# Side-chain swaps in a nanobody against a DUF1150 family protein

The target is a DUF1150 family protein from Pseudomonadota: MQRNKVHHVYTVERVVRDLGVSEALIQELTLGLEPEDGVIWVYGANDDDGILAFTDEGIEEVELLLEEYHRVSPSKA

The starting binder is a nanobody: QLQLVESGGGLVQAGGSMRLSCAASRNISNFILGWHRQAPGKQRELVAKILGERQRYADSVKGRFTISRDNTKNTVYLQMNSLKVEDTAVYYCAAFDVDTELYYWGQGTQVTVSS

Computed backbone of the complex, before any changes:
Amino acid sequence: MQRNKVHHVYTVERVVRDLGVSEALIQELTLGLEPEDGVIWVYGANDDDGILAFTDEGIEEVELLLEEYHRVSPSKA
Amino acid sequence: QLQLVESGGGLVQAGGSMRLSCAASRNISNFILGWHRQAPGKQRELVAKILGERQRYADSVKGRFTISRDNTKNTVYLQMNSLKVEDTAVYYCAAFDVDTELYYWGQGTQVTVSS
Repeated sequence: MQRNKVHHVYTVERVVRDLGVSEALIQELTLGLEPEDGVIWVYGANDDDGILAFTDEGIEEVELLLEEYHRVSPSKA
Repeated sequence: QLQLVESGGGLVQAGGSMRLSCAASRNISNFILGWHRQAPGKQRELVAKILGERQRYADSVKGRFTISRDNTKNTVYLQMNSLKVEDTAVYYCAAFDVDTELYYWGQGTQVTVSS
């Protein structure tokens, strides 16, 4: 049996929309994460500087960090 | 306003240990806290950060440095072990307020590692 091993990847813009938090917060939460944590750069066909993107593992890490923030914050959103 | 004051820097021999402290002027539980460093001629880089019980480290310091905090003292620490000459830099305490997205920096403390 042959399986496709391709991961789903989501741009930071998509993650901002889906999680309802700012790009600045996402960038700060993921600062210092490595590609094996699911935080990667994606380059399109255009002359661009790349787009920050996330695998499912990267999104899970962001969600865990958001949960930790909400757990310790007095003003939960 | 949040004020951050670093202390504990100085001269240390390679292979030695040093602990940096960062005193905050108020409660720090609502912040992403971190240590950054800037060596001469280089850009400032993340060394370690902490949010709640989660810590993250730069690859160059993993296994040697430990970030921690004491919320009762409004203080964040950086324990530095097995120091190398390459660790020589000014170390800055940083805090990011998740709600306001404001960044706060300390004045920096010099760490010099001699061979």

The site spans two helical stretches of the target, one carrying Leu25, Glu28 and Leu29, the other Leu65, Glu68 and Tyr69. A loop from Leu31 to Glu34 leads toward Glu36 and Asp37, so the surface mixes hydrophobic patches with negative charge.

Numbering runs sequentially along each chain and follows no antibody scheme. All structures and binding outcomes here are computed predictions, with no measurements behind them. Each design is made from the running best, initially the starting nanobody, and compared with it.

## Glu53 to Gln

Binder Glu53, in CDR2, makes a backbone hydrogen bond with target Glu68, and their negative charges lie close together. True or false: relative to the running best, Glu53 to Gln would favor binding.

Prediction: False; computed binding is about the same. Gln keeps the hydrogen bond and removes the like-charge pairing, which suggests that the repulsion costs little. The swap is not kept.

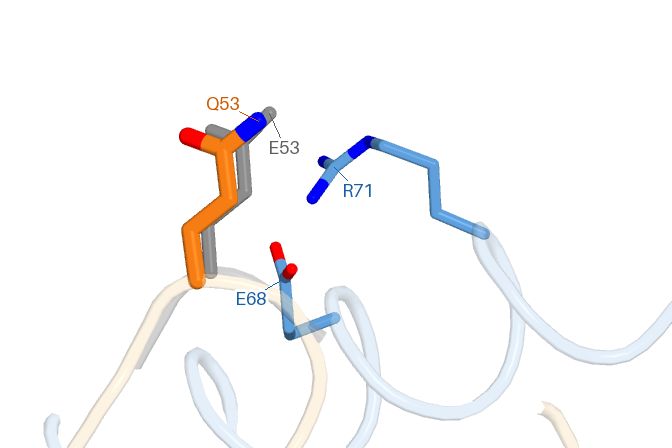
Glu53 to Gln near target Glu68 and Arg71, with the old side chain gray, the new one orange and target residues blue. Only one of the repeated predictions is pictured each time, with dashes for its possible hydrogen bonds; only those that persist from model to model count as bonds in the text.

## Val98 to Tyr and Asp99 to Lys

In the binder's CDR3, Val98 rests against target Leu25 and Tyr69, and Asp99 hydrogen-bonds to that same tyrosine. Would one anticipate a variant with Tyr98 and Lys99 to bind less well than the running best?

Prediction: Yes, weaker binding is anticipated. The model cannot place this variant reliably. Crowding by the ring or loss of the hydrogen bond could be responsible, but the two cannot be separated.

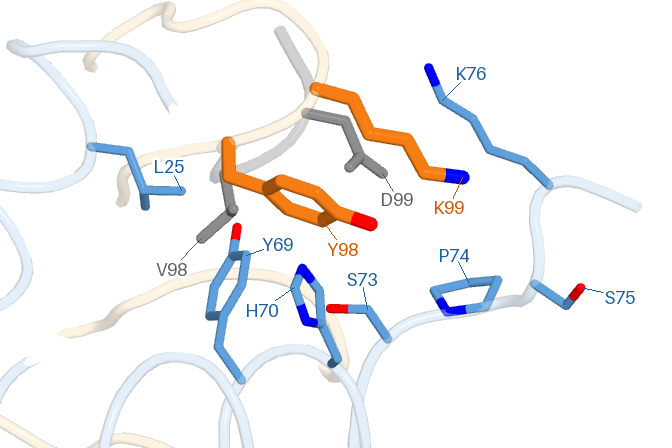
Val98 to Tyr and Asp99 to Lys, with target residues including Leu25, Tyr69 and Ser73.

## Leu51 to Lys

Binder Leu51, in CDR2, lies against target Leu65 and Tyr69. How would Leu51 to Lys change the interaction?

Prediction: It would be expected to weaken it greatly. No dependable structure emerges, but the likely cost is putting a charge into a hydrophobic contact, which is unfavorable even on an acidic target.

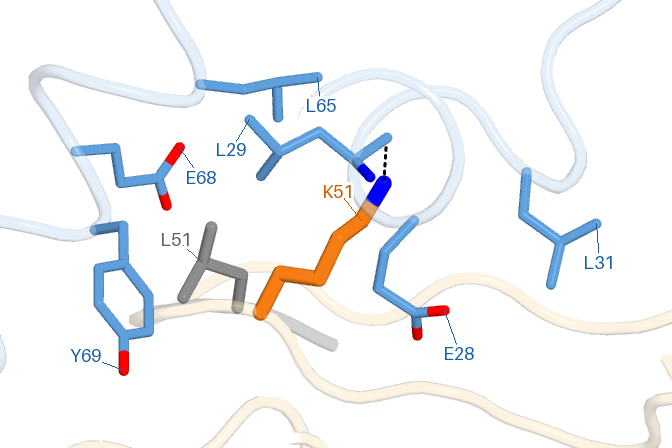
Leu51 to Lys amid target residues including Leu29, Leu65, Glu68 and Tyr69.

## Glu101 to Arg

Binder Glu101, in CDR3, hydrogen-bonds to target Ser22. True or false: Glu101 to Arg would favor binding relative to the running best.

Prediction: False; it would strongly disfavor modelled binding. The new contacts are uncertain. Arg reverses the charge and lengthens the side chain, and either change may fit poorly here.

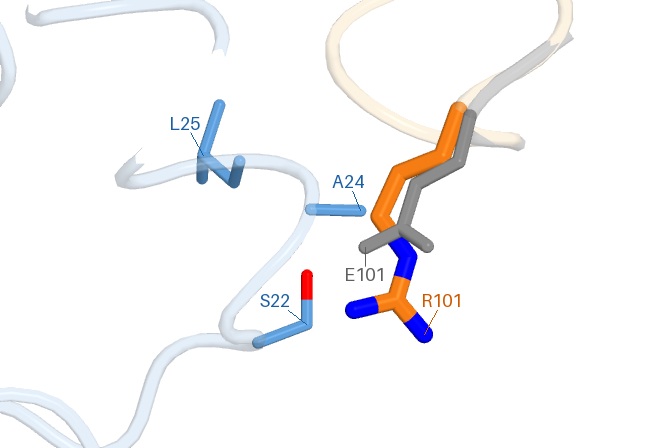
Glu101 to Arg, laid onto the earlier design's pose beside target Ser22, Ala24 and Leu25.

## Asn30 to Leu

Binder Asn30, in CDR1, only grazes target Tyr69, Ser73 and Pro74. Would one anticipate weaker binding from Asn30 to Leu?

Prediction: No, comparable binding is anticipated. Leu settles against target Ser73, but a small polar partner probably offers it little hydrophobic surface. Asn30 stays.

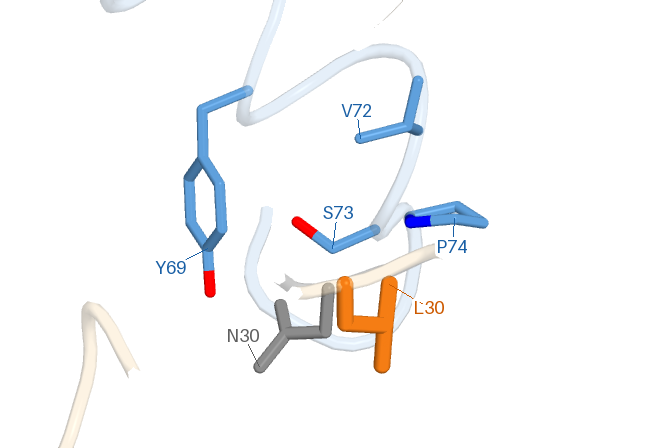
Asn30 to Leu beside target Tyr69, Val72, Ser73 and Pro74.

## Gly52 to Tyr and Phe96 to Ile

Binder Gly52, in CDR2, lightly contacts target Glu68 and Val72, while binder Phe96, in CDR3, covers target Leu25 and Glu28. How would Tyr52 and Ile96 together change the interaction?

Prediction: They would likely weaken it, and the binding geometry is unresolved. Tyr may not fit where glycine sits, or Ile may be a poor substitute for the flat ring.

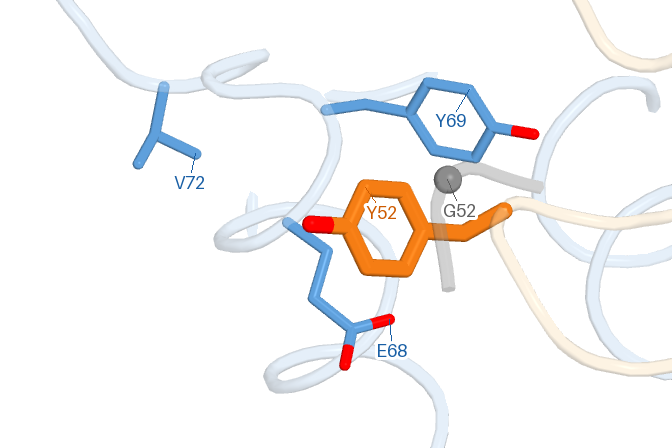
Gly52 to Tyr near target Glu68, Tyr69 and Val72.

## Phe96 to Tyr

This swap adds a hydroxyl to the binder ring that meets target Leu25 and Glu28. True or false: Phe96 to Tyr would favor binding.

Prediction: False; predicted binding is essentially unaffected. Tyr retains target Glu28 but loses Leu25, and binder Ile32 loses target Leu29. Keeping an aromatic ring may be enough to tolerate these shifts. Phe96 stays.

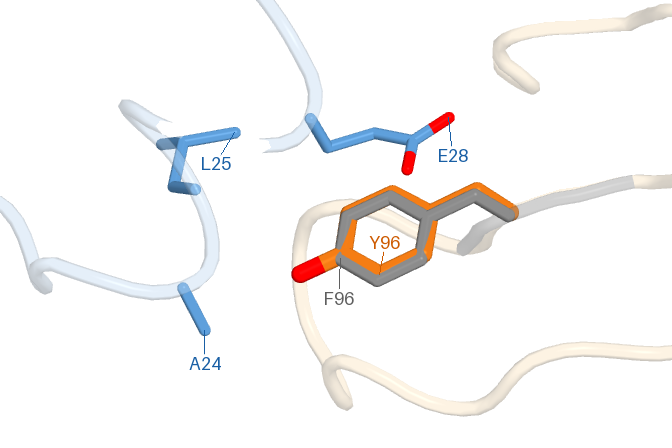
Phe96 to Tyr beside target Ala24, Leu25 and Glu28.

## Asn30 to Val and Lys49 to Gln

Binder Asn30 sits at the fringe near target Ser73, whereas binder Lys49, in CDR2, hydrogen-bonds to the backbone of target Glu28, Leu29 and Leu31. Would one anticipate the variant with Val30 and Gln49 to bind less well?

Prediction: Yes, weaker binding is anticipated, with no trustworthy placement. The shorter, neutral Gln probably cannot reproduce lysine's backbone bonds, although Val30 may also contribute.

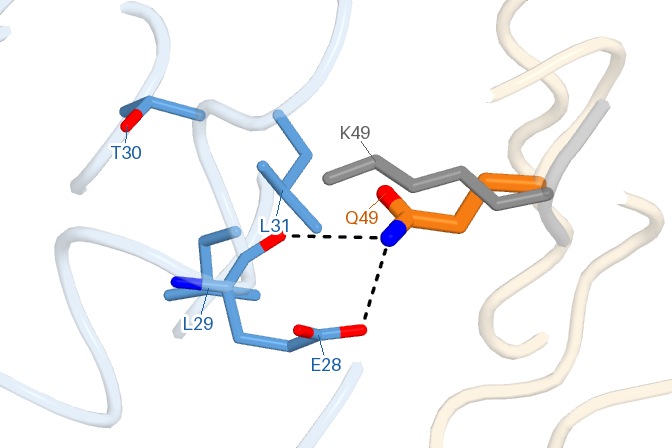
Lys49 to Gln near target Glu28, Leu29, Thr30 and Leu31.

## Gly52 to Met and Phe96 to Arg

Binder Gly52 skims target Glu68 and Val72, and binder Phe96 leans on target Leu25 and Glu28. How would Met52 with Arg96 change the interaction?

Prediction: The pair would be expected to weaken it severely. The complex is too uncertain to read contacts from. A charge beside target Leu25 could be costly, as could added bulk at binder position 52.

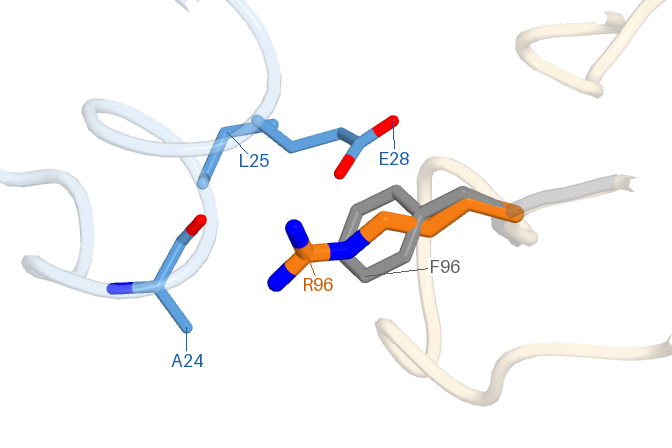
Phe96 to Arg, overlaid on the earlier design's pose near target Ala24, Leu25 and Glu28.

## Arg56 to Lys

Binder Arg56, in CDR2, touches target Leu33 and forms a salt bridge with target Asp37. True or false: relative to the running best, Arg56 to Lys would favor binding.

Prediction: False; computed binding hardly changes. Lys preserves both contacts and adds one with target Gly32, so either positive side chain appears to serve. Arg56 stays.

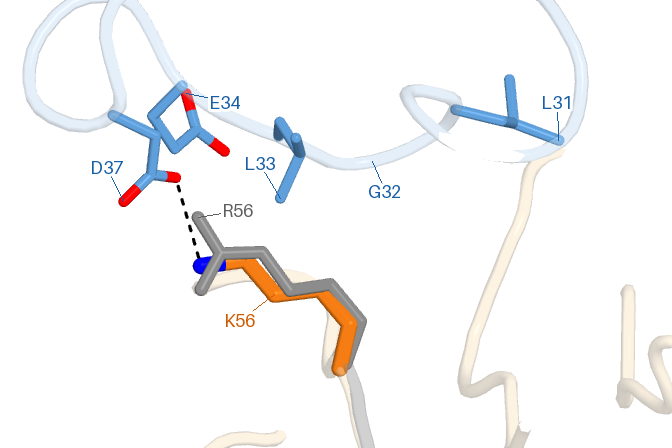
Arg56 to Lys with target residues including Gly32, Leu33 and Asp37.

## Gly52 to Tyr and Glu101 to Gln

Binder Gly52 scarcely reaches target Glu68 and Val72, and binder Glu101 bonds to target Ser22. Would one anticipate poorer binding with Tyr52 and Gln101?

Prediction: Yes, much weaker binding is anticipated, and no reliable arrangement is found. Every design replacing Gly52 fares worse, hinting that its small size or flexibility matters, but each carries a second swap that could be responsible.

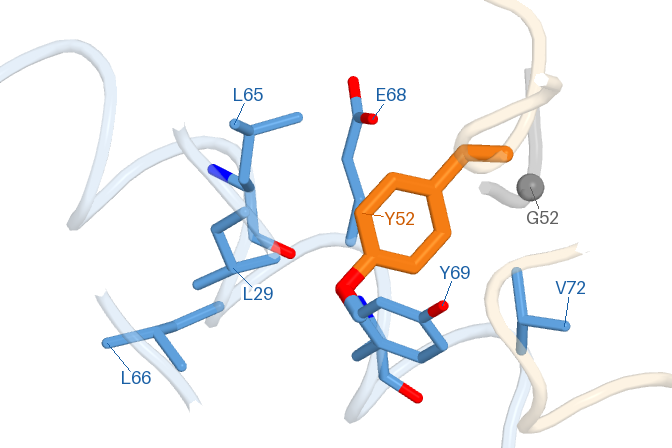
Gly52 to Tyr among target residues including Leu65, Glu68, Tyr69 and Val72.

## Tyr103 to Lys

Binder Tyr103, in CDR3, lies against target Glu28 and hydrogen-bonds to it. How would Tyr103 to Lys change the interaction?

Prediction: It would be expected to strengthen it. Lys still lies along target Glu28 and now forms a salt bridge with it, probably suiting the carboxylate better than a neutral hydroxyl does. Binder Leu51 also gains contact with target Glu68, and binder Arg56 with target Gly32. This design becomes the running best.

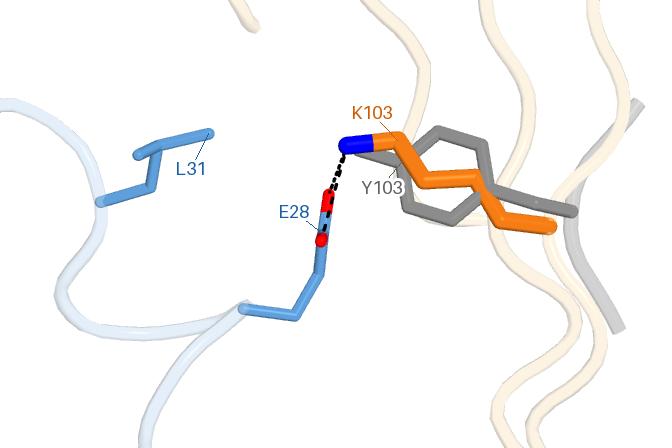
Tyr103 to Lys beside target Glu28 and Leu31.

## Ser29 to Thr

Binder Ser29, in CDR1, just brushes target Val72. True or false: Ser29 to Thr would favor binding over the running best.

Prediction: False; modelled binding is about the same. Thr remains just as peripheral, so its extra methyl seems to add little. Binder Leu51 loses its contact with target Glu68, and the running best is unchanged.

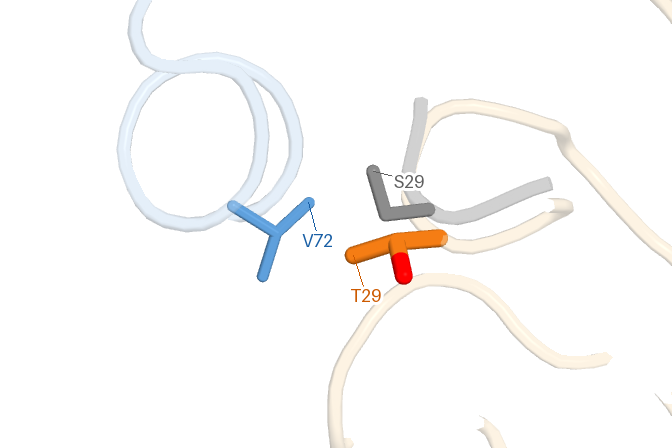
Ser29 to Thr near target Val72.

## Ser29 to Thr and Val98 to Leu

Binder Ser29 has a marginal contact with target Val72, and binder Val98 sits on target Leu25 and Tyr69. Would one anticipate a variant with Thr29 and Leu98 to bind less well than the running best?

Prediction: No; one would anticipate far better binding. Leu98 packs against target Tyr69 and Val72, giving up Leu25, and binder Asn30 gains a hydrogen bond to target Ser73. Since Thr29 alone changes little, Leu98 probably supplies the gain, its longer hydrophobic side chain fitting this helix better. Both swaps join Lys103 in the running best.

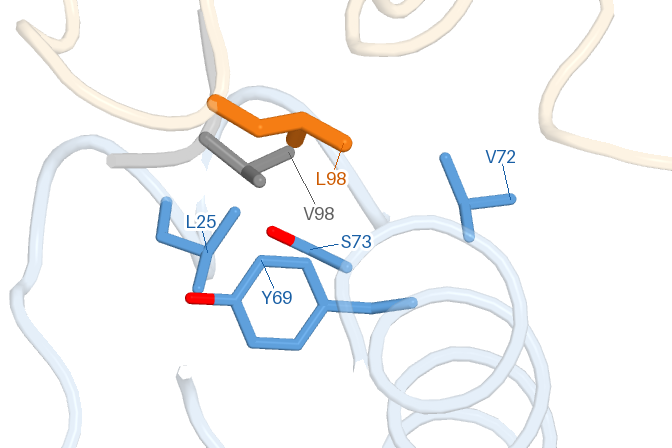
Val98 to Leu with target Leu25, Tyr69, Val72 and Ser73.

## Leu98 to Lys

Binder Leu98 now nestles against target Tyr69 and Val72. How would Leu98 to Lys change the interaction?

Prediction: It would weaken it sharply in the model. Lys still touches target Tyr69 and adds a backbone hydrogen bond with it, but loses Val72. Binder Arg56 trades its bond to the target's Gly32 backbone for a salt bridge with target Glu61. These new polar contacts apparently cannot repay placing a charge on a hydrophobic patch.

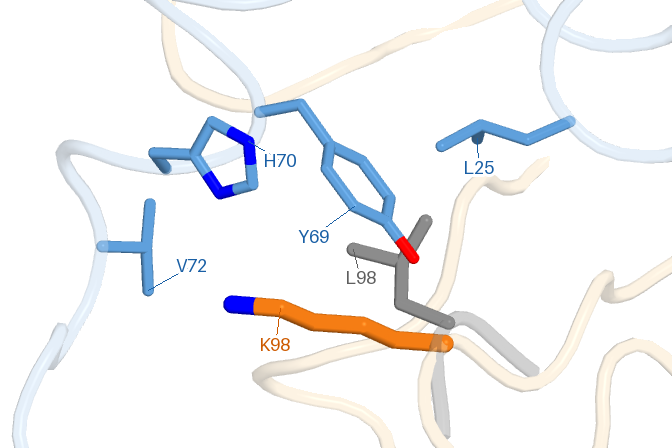
Leu98 to Lys beside target Leu25, Tyr69, His70 and Val72.

## Phe96 to Tyr and Lys103 to Ile

Binder Phe96 contacts target Leu25 and Glu28, and binder Lys103 pairs with that glutamate. True or false: Tyr96 with Ile103 would favor binding.

Prediction: False; the pair would strongly disfavor predicted binding. Ile103 hardly reaches target Glu28, Tyr96 loses target Leu25, and binder Leu98 loses target Val72. Tyr96 alone is tolerated in the starting nanobody, so the missing salt bridge is the likelier cause.

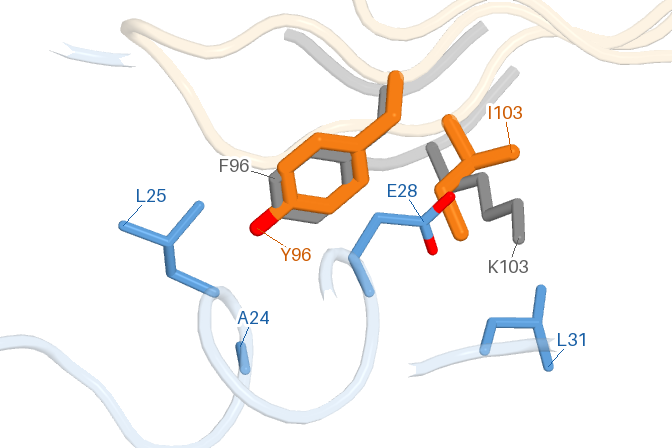
Phe96 to Tyr and Lys103 to Ile near target Ala24, Leu25, Glu28 and Leu31.

## Lys49 to Ile

Binder Lys49 donates hydrogen bonds to the backbone of target Glu28, Leu29 and Leu31. Would one anticipate the Lys49 to Ile variant to bind less well?

Prediction: Yes, far weaker binding is anticipated. Ile merely rests on target Leu31. Among other shifts, binder Ile32 loses target Glu28 and binder Arg56 loses its bond to target Gly32. Lysine's amino group probably caps carbonyls exposed where the target helix ends, which a hydrocarbon cannot do.

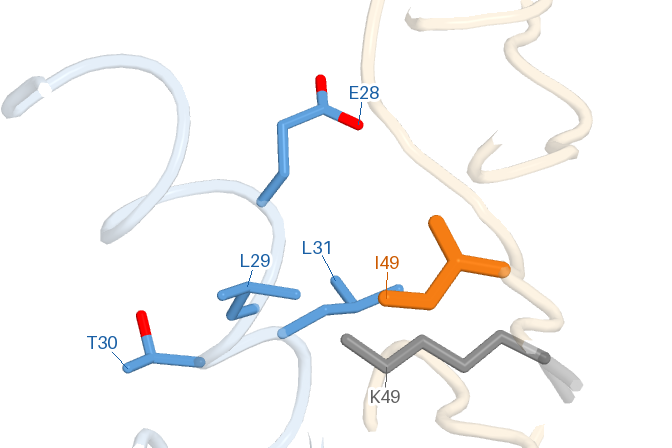
Lys49 to Ile beside target Glu28, Leu29, Thr30 and Leu31.

## Thr29 to Ala

Binder Thr29 makes only glancing contact with target Val72. How would Thr29 to Ala change the interaction?

Prediction: It likely wouldn't change it. Ala is similarly marginal, supporting the inference that Leu98 does not depend on Thr29. The running best keeps Thr.

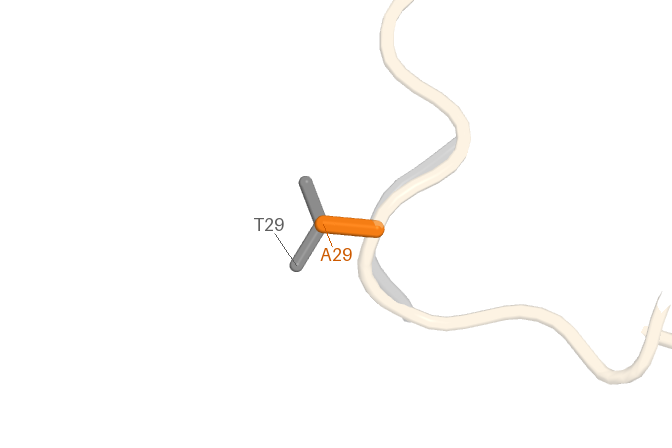
Thr29 to Ala, with no target residue close enough to draw.

## Asn30 to Trp and Glu101 to Ile

Binder Asn30 and Glu101 hydrogen-bond to target Ser73 and Ser22, respectively. True or false: Trp30 with Ile101 would favor binding.

Prediction: False; expected binding is about the same, and neither swap is kept. Trp30 spreads over target Tyr69, Ser73 and Pro74, while Ile101 meets target Leu25. Binder Leu51 and Arg54 gain target Leu65, and binder Leu98 shifts from target Val72 to Leu25. Added packing may offset the lost hydrogen bonds.

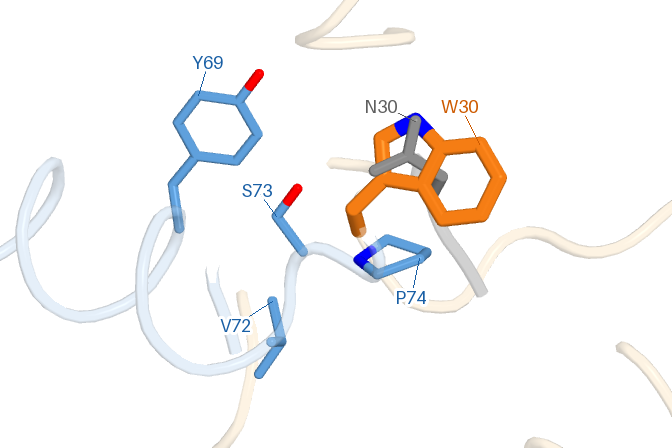
Asn30 to Trp near target Tyr69, Val72, Ser73 and Pro74.

## What this target wants from a binder

The best design overall carries Ser29 to Thr, Val98 to Leu and Tyr103 to Lys. It is predicted to bind far better than the start, with moderate confidence in its modelled interface.

Its sequence is: QLQLVESGGGLVQAGGSMRLSCAASRNITNFILGWHRQAPGKQRELVAKILGERQRYADSVKGRFTISRDNTKNTVYLQMNSLKVEDTAVYYCAAFDLDTELKYWGQGTQVTVSS

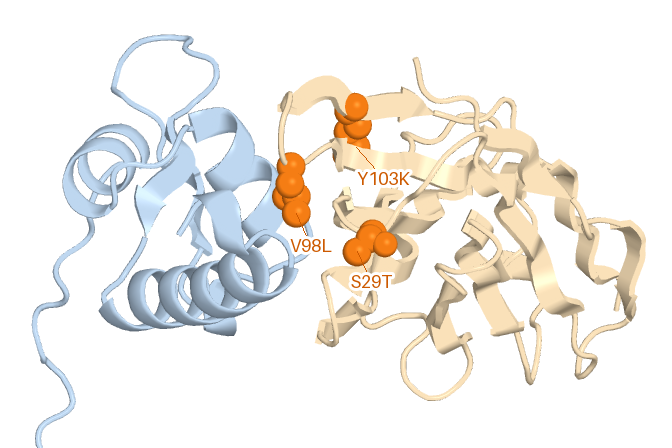
The final complex, with the target pale blue, the binder pale orange and side chains that differ from the start as orange spheres.

The predictions favor lysine at binder position 49, bonding to the backbone at a target helix end, and at 103, pairing with target Glu28. Either Arg or Lys at 56 serves target Asp37. They also favor leucines at 51 and 98 against target Tyr69, and probably an aromatic ring at 96.

Despite the acidic site, the predictions disfavor Lys at binder positions 51 and 98 and Arg at 101, so positive charge seems useful only where a partner is within reach. Keeping Gly52 is prudent, though no design isolates its role. Binder positions 29 and 30 tolerate several side chains, and 53 accepts Gln, with little predicted gain or loss.